The target is a bacterial Mor transcription activator domain-containing protein.

Target sequence: MSDVLVEFIREEIYQEGMRRGLDPKNALDTASVVEARIRQTFGGHEMYIHAMKKGARNQLIFADFSGNNHDQVCLKWGISRRTLQRIVADSYGAR

Starting nanobody, numbered sequentially along the chain: EVKLVESGGGLVQPGGSLRLSCAASGSISSFFVMGWYRQTPGKQRDLVADILRYGSTYYGDSVKGRFTISRDNTKNTVYLQMNSLKPEDTAVYYCYGYLSYDDDYWGQGTQVTVSS

Here is the predicted structure of the unmutated complex.
């Protein structure tokens, strides 16, 4: 699985380079060098990729909330009304 | 060292089809990219199509919808199905494999000629 992750990252670098109009060889070389650096730095280690932190997610949710769009925000973010109300209360009470 | 050998080129009428094959002397399952370039005299080689290890494909604008790249890792072979061929598709077609930095491979090329 870890090899799959690094190879996914390298594919994403190549594809983004091609979208930006890089020469194919330059895009391939860039992706390959980054892959090699990741393997050199992290190879043989276990690591966990954290999901988006709740604080950052909750700030985006609060920014979407207008005071009267509860259902839209809940649907968009996959959260309950109770969760939205808690996020809103926490944001107003934050220091 | 991996050697790439193209086959399937030839003369075809406009609107016709050809299937190019690129046989590798070793495993292609670990290659980052396998693909096809083409070159006309006096011009640079242009990327026609490629396919990544996990199956994502790229096609040049002039061939989208007409050409299909595929790979068969069990046969160590890459294919280019070329449909609705036009005179402007006339070129030498090269198989290309990229394993890693400074570790890429070219075939010797196969001529495709589209003429009435």
């Amino acid at each position: 699985m870890s090899d799959v992750l690094v190879e996914f990252i390298r594919e994403e670098i190549y594809q983004e380079g091609m979208r930006r109009g890089l020469d194919p060889k330059n895009a391939l070389d860039t992706a390959s060098v980054v892959e090699a650096r990741i393997r050199q730095t992290f190879g043989g280690h276990e690591m966990y990729i954290h999901a988006m932190k709740k604080g950052a997610r909750n700030q985006l949710i609060f920014a979407d909330f207008s005071g009267n769009n509860h259902d839209q925000v809940c649907l968009k973010w996959g959260i309950s009304r109770r969760t939205l109300q808690r996020i809103v209360a926490d944001s107003y009470g934050a220091r | 060292e991996v050697k790439l050998v193209e086959s399937g080129g030839g003369l075809v009428q406009p609107g016709g089809s050809l299937r190019l094959s690129c046989a590798a002397s070793g495993s292609i399952s670990s290659f980052f990219v396998m693909g096809w370039y083409r070159q006309t005299p006096g011009k640079q080689r242009d990327l026609v199509a490629d396919i990544l290890r996990y199956g994502s494909t790229y096609y040049g604008d002039s061939v989208k919808g007409r050409f299909t790249i595929s790979r068969d890792n069990t046969k160590n072979t890459v294919y280019l199905q070329m449909n609705s061929l036009k005179p402007e598709d006339t070129a030498v077609y090269y198989c290309y494999g990229y394993l890693s930095y400074d570790d890429d491979y070219w075939g010797q090329g196969t001529q495709v000629t589209v003429s009435s």

All structures and binding outcomes here are computational predictions, and none comes from an assay.

## Step 1

Introducing F32Y, Y58I, Y98S and D104V into the binder sharply decreases its predicted affinity. In the starting design, Y98 lies against target K25, L28 and S32 and hydrogen-bonds to target D29, a reach that serine cannot match. The binder rings facing target R10 (F32) and M18 (Y58) also change. The variant has no reliable pose, so the cause is uncertain, and the starting design remains the running best.

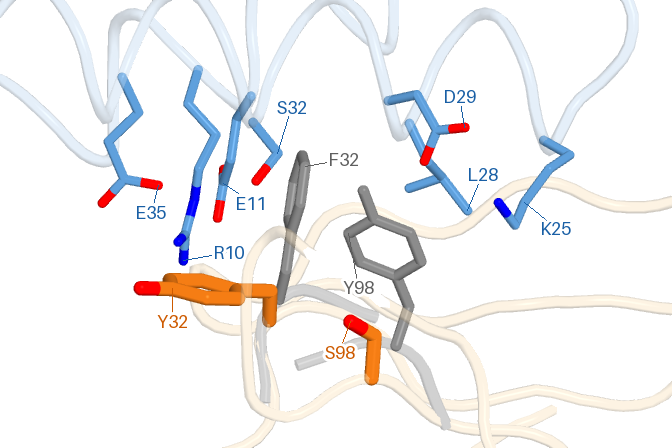
F32Y and Y98S laid onto the earlier design's pose near target R10, L28 and D29, with old side chains gray, new ones orange and target residues blue. In every panel, a dashed line is a polar contact in that particular model; the text goes by what most predictions agree on, which may be fewer bonds.

## Step 2

If F32Y, V33S, Y58F and Y98S are applied to the binder, binding is expected to drop steeply. Keeping a ring at position 58, opposite target M18, is not enough for a dependable pose. Binder V33 and Y98 both rest on target L28, and two small polar serines would plausibly leave that leucine poorly covered.

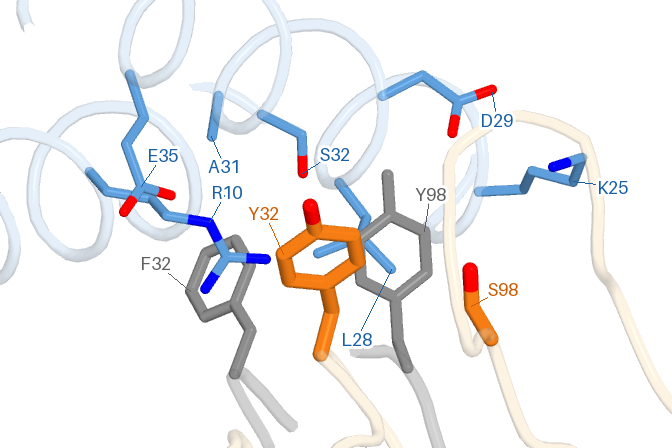
F32Y and Y98S with target R10, K25, L28 and D29.

## Step 3

For the binder carrying D50I, L52V, Y96F and D104S, predicted association is strongly disfavored relative to the running best. Binder D50 hydrogen-bonds to target Y14, while L52 sits against target E11, Y14 and Q15. An isoleucine side chain cannot make that bond, and valine is shorter than leucine. Either could contribute, though the variant cannot be placed with confidence.

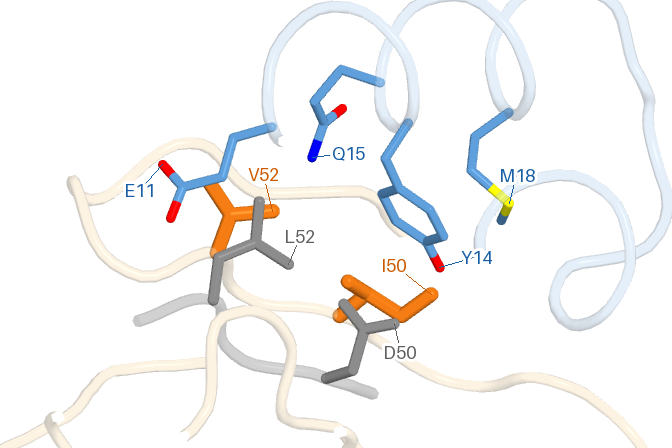
L52V and D50I with target E11, Y14, Q15 and M18.

## Step 4

Introducing V33A and Y54L increases the binder's predicted affinity. In CDR2, L54 gives up the tyrosine's hydrogen bond to target E7 but still lies against E7 and E11, and adds target F8, a suitable nonpolar partner. Binder R53 gains a backbone hydrogen bond to target E11. In CDR1, A33 only grazes target L28, and F32 loses target Y14. The CDR2 gains may outweigh these losses, but neither mutation is tested alone. Both carry forward.

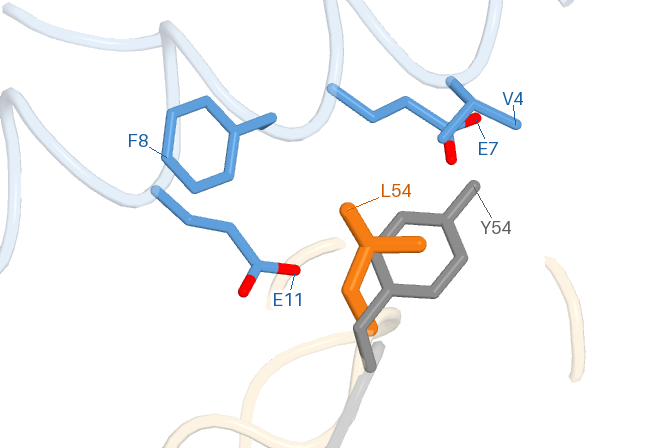
Y54L with target V4, E7, F8 and E11.

## Step 5

If F32Y and Y101F are applied, predicted binding goes down. Binder F32 touches target R10, E11, L28 and A31. Y32 keeps only R10 of these and turns to target E35, forming a hydrogen bond. Binder T57 gains a backbone hydrogen bond to target Q15, and F101 stays against target D29. The packing lost at position 32 is the likelier cost, and neither mutation is kept.

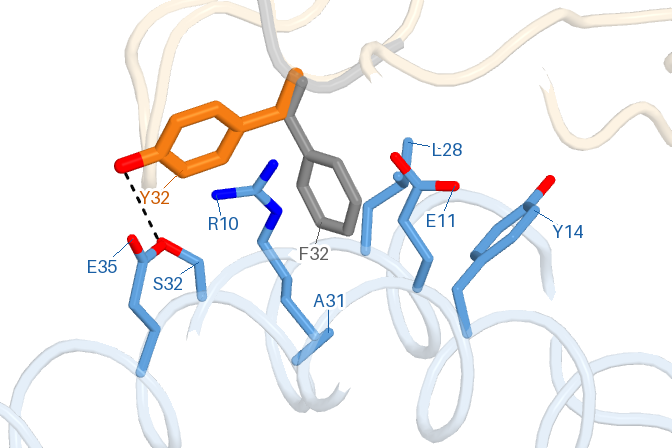
F32Y with target R10, E11, L28, A31 and E35.

## Step 6

For the binder carrying A33F, S56R, Y96R and Y98D, modelled association is heavily disfavored relative to the running best. Of the residues replaced, only Y98 makes substantial contact. Aspartate would remove its ring from target L28 and put a negative charge near target D29, while binder F33 might crowd the same leucine. No trustworthy pose is available to check either idea.

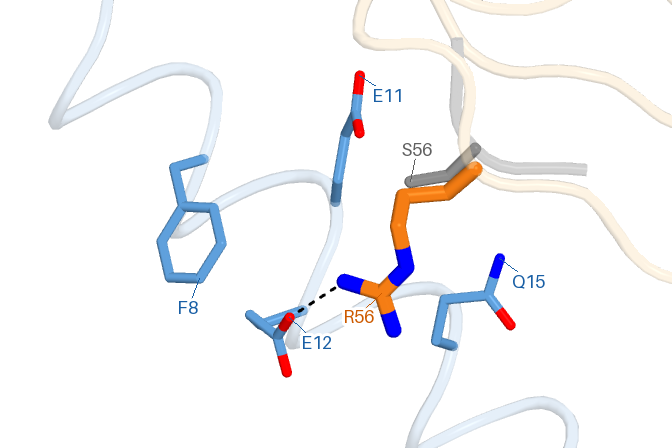
S56R with target F8, E11, E12 and Q15.

## Step 7

Introducing F32Y and Y98S greatly decreases predicted affinity. The binder no longer settles into a clear pose, although it does with F32Y in step 5. That points toward Y98S, alone or together with F32Y, probably because serine cannot replace the tyrosine's packing on target K25, L28 and S32 or reach target D29.

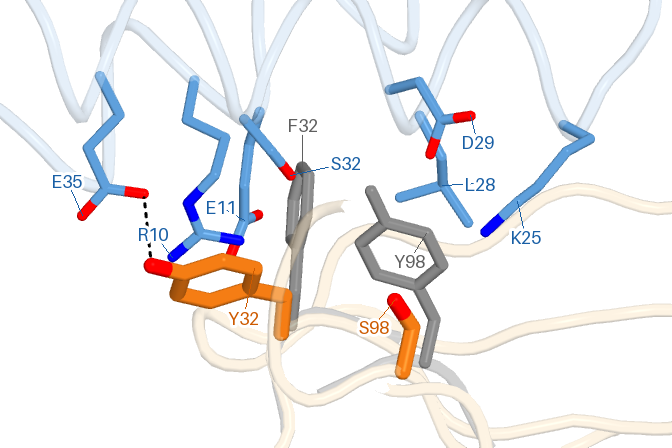
F32Y and Y98S with target R10, K25, L28, D29 and S32.

## Step 8

If R53K and Y96E are applied, binding is predicted to stay about flat. Binder K53 preserves the arginine's salt bridge to target E7 and backbone hydrogen bond to E11, so either positive residue appears to serve. Binder position 96 only brushes the target before and after. Nearby, binder Y98 trades packing on target K25 for a hydrogen bond to the D29 backbone. The running best is unchanged.

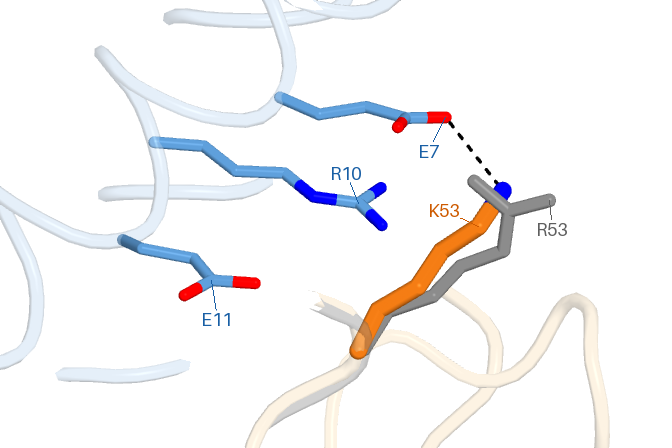
R53K with target E7, R10 and E11.

## Step 9

For the binder carrying Y96W and Y98W, computed association is far less favorable than for the running best. Binder Y96 lightly touches target K25 and L28, while Y98 fits against both and hydrogen-bonds to target D29. Tryptophan is bulkier and lacks the hydroxyl, so shape and hydrogen bonding may matter here beyond having a ring. The variant's own contacts are unresolved.

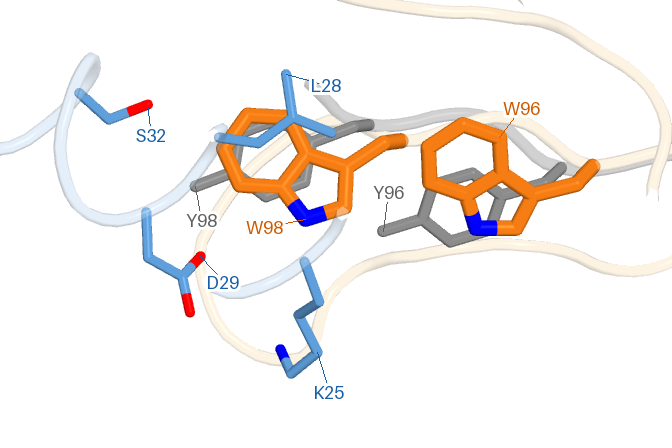
Y98W and Y96W with target K25, L28, D29 and S32.

## Step 10

Introducing L52N and T57S causes a large fall in predicted affinity. Binder L52 rests on target E11 and Y14, whereas T57 hardly reaches target Q15. Putting a polar amide in place of leucine beside the target's aromatic ring is the more plausible cause, though no firm pose emerges.

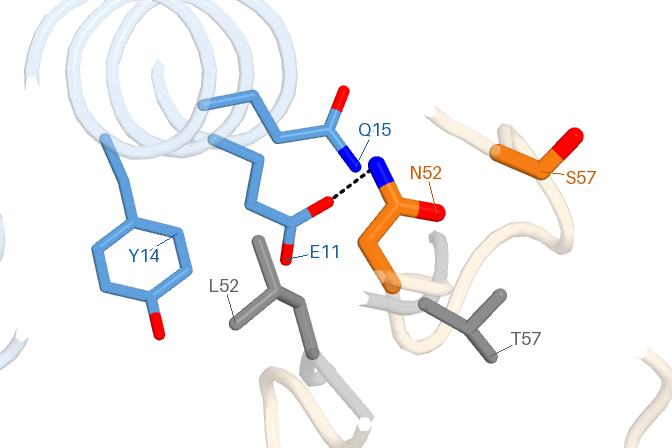
L52N and T57S with target E11, Y14 and Q15.

## Step 11

If F32Y, A33L, L54Y and D103E are applied, predicted binding goes down sharply. The set repeats F32Y, enlarges the residue beside target L28 and removes the leucine that reaches target F8. Binder D103 has no steady contact to lose. With the variant's placement uncertain, these effects cannot be separated.

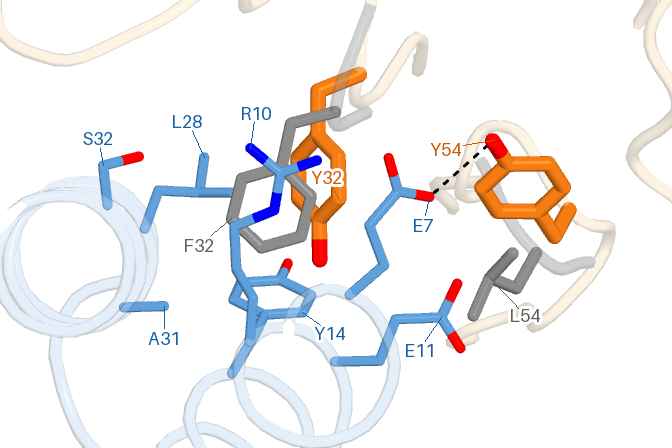
F32Y and L54Y with target E7, R10, E11 and L28.

## Step 12

For the binder carrying T57S and S100L, predicted association is disfavored relative to the running best. Binder S57 makes a backbone hydrogen bond to target Q15, and position 100 goes from skimming target S32 to lying against R10. Binder Y101 shifts from target D29 to A36, while binder F32 and Y96 gain packing. These contacts do not readily explain the decline. The pose does survive T57S, which strengthens the case against L52N in step 10.

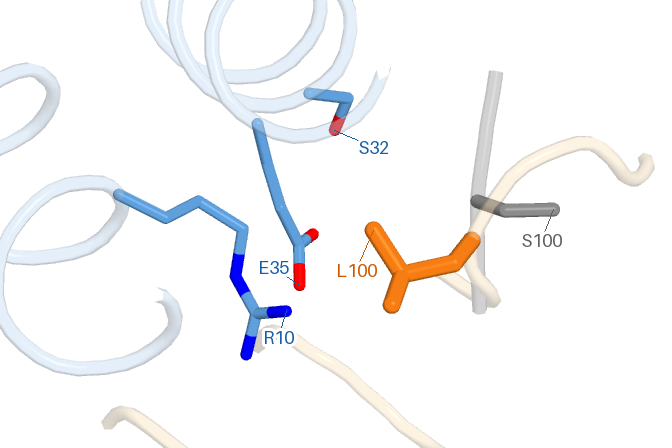
S100L with target R10, S32 and E35.

## Step 13

Introducing R53K and L54R increases predicted affinity. Binder K53 keeps the salt bridge to target E7 and now packs against it too, and binder F32 regains target Y14. R54 retains the leucine's contacts with target E7, F8 and E11. Its positive charge may suit the two glutamates, although it forms no modelled salt bridge. R53K is part of a neutral pair in step 8, which hints that L54R matters more without isolating it. Both join the running best.

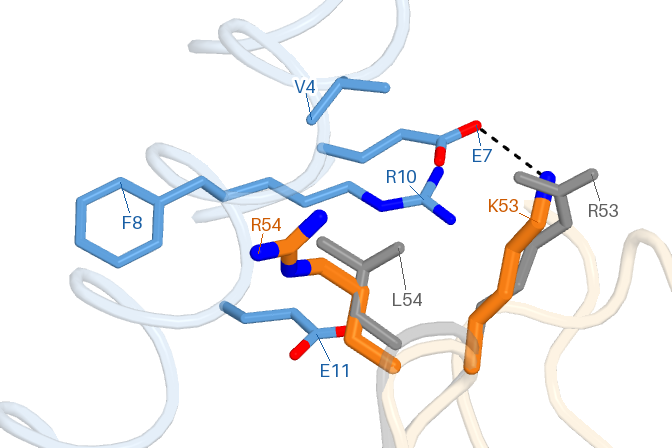
L54R and R53K with target E7, F8, R10 and E11.

## Step 14

If F32E and R54F are applied, binding is expected to go down by a wide margin. Glutamate removes the binder ring that touches target R10, E11, Y14, L28 and A31, and could be repelled by target E11 and E35. R54F also takes a positive charge away from target E7 and E11. A poorer charge match is plausible, but there is no reliable pose to support it.

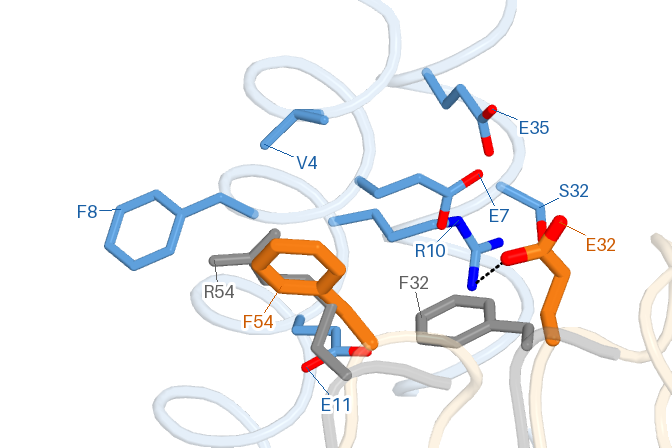
F32E and R54F with target E7, F8, R10, E11 and E35.

## Step 15

For the binder carrying F32K and Y58W, predicted association is roughly on par with the running best. Binder K32 gives up most of the phenylalanine's packing and sits against the like-charged target R10, but gains a salt bridge to target E35 and a hydrogen bond to target S32. W58 covers target M18 as the tyrosine does, and binder A33 closes onto target L28.

Binder Y98 loses its hydrogen bond to the target L28 backbone, and Y101 its backbone hydrogen bond to target S32. Gains and losses seem to cancel, and the running best stands.

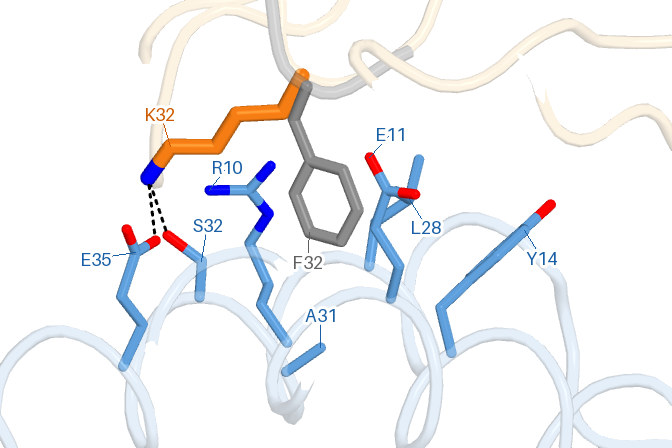
F32K with target R10, L28, S32 and E35.

## Step 16

Introducing S30A and Y101F leaves predicted affinity essentially unchanged. Binder position 30 only grazes target R10 either way. F101 keeps the packing on target D29 and V33 and the backbone hydrogen bond to target S32. The hydroxyl at 101 thus looks dispensable, which supports F32Y as the liability in step 5. Neither mutation is adopted.

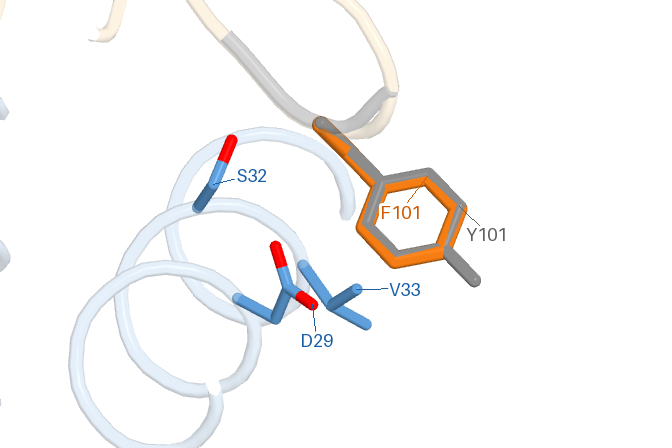
Y101F with target D29, S32 and V33.

## Step 17

If F32E, D50Y, R54V and D104W are applied, computed binding drops steeply. In the running best, D50 hydrogen-bonds to target Y14 and D104 forms a salt bridge with target K25, and both give way to bulky rings. As in step 14, position 32 turns negative and position 54 loses its charge near target glutamates. Any of these could contribute, and the variant has no well-defined pose.

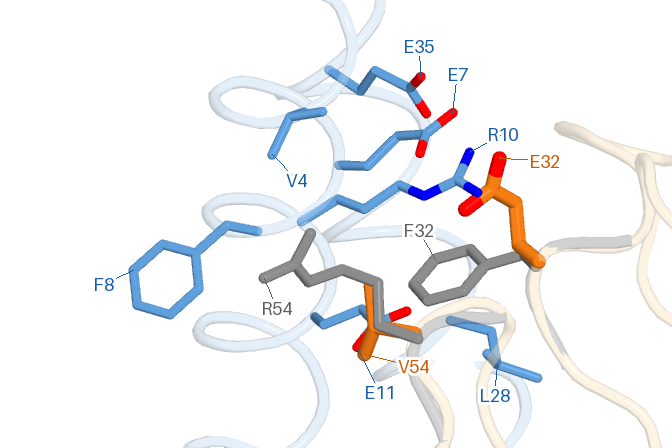
F32E and R54V laid onto the earlier design's pose, with target E7, F8, R10, E11 and E35.

## Step 18

For the binder carrying F32K, Y58W, Y101P and D103E, predicted association is favored over the running best. K32 and W58 make the same contacts as in step 15, so the difference lies with adding Y101P and D103E. Binder P101 leaves target V33, lies against D29 and S32, and makes its backbone hydrogen bond to target K25 instead of S32. Binder Y98 this time keeps its bond to the target L28 backbone.

Position 103 has no steady contact before or after, so proline shaping CDR3 is the likelier explanation, though the two mutations are not separated. All four are kept.

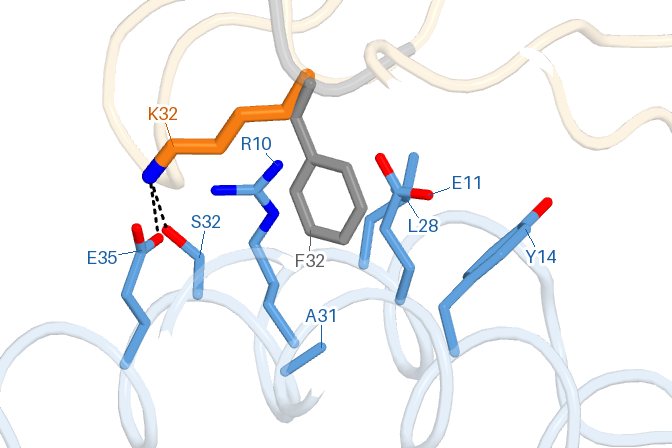
F32K with target R10, E11, S32 and E35.

## Final design

The overall best is the step 18 design, which carries F32K, V33A, R53K, Y54R, Y58W, Y101P and D103E and is predicted to bind far better than the start.

Final sequence: EVKLVESGGGLVQPGGSLRLSCAASGSISSFKAMGWYRQTPGKQRDLVADILKRGSTWYGDSVKGRFTISRDNTKNTVYLQMNSLKPEDTAVYYCYGYLSPDEDYWGQGTQVTVSS

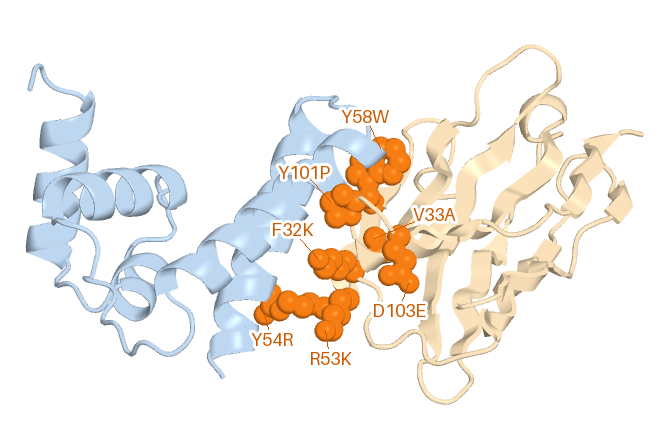
The whole final complex, with the target pale blue, the binder pale orange and side chains that differ from the start as orange spheres.

## What the target wants

The predictions favor keeping binder Y98 against target K25, L28, D29 and S32, where it supplies both a ring and hydrogen bonds. They also favor a hydrogen-bonding D50 and a nonpolar L52 at target Y14. Every variant that replaces one of these three fares far worse, though always alongside other mutations. Binder L47 on target P24, S56 bonded to target Q15 and an aromatic residue at 58 on target M18 fill out this surface.

Near target E7 and E11, the predictions favor long, positive side chains at binder positions 53 and 54, with 54 also reaching target F8. Binder position 32 accepts phenylalanine for packing or lysine for pairing with target E35. Alanine suffices at 33, and proline at 101 is favored in combination with K32, W58 and E103.

The choices to avoid, judging from mutations tried in groups, are tyrosine or glutamate at binder position 32, large side chains at 33, isoleucine or tyrosine at 50, shorter or polar residues at 52, and serine, aspartate or tryptophan at 98.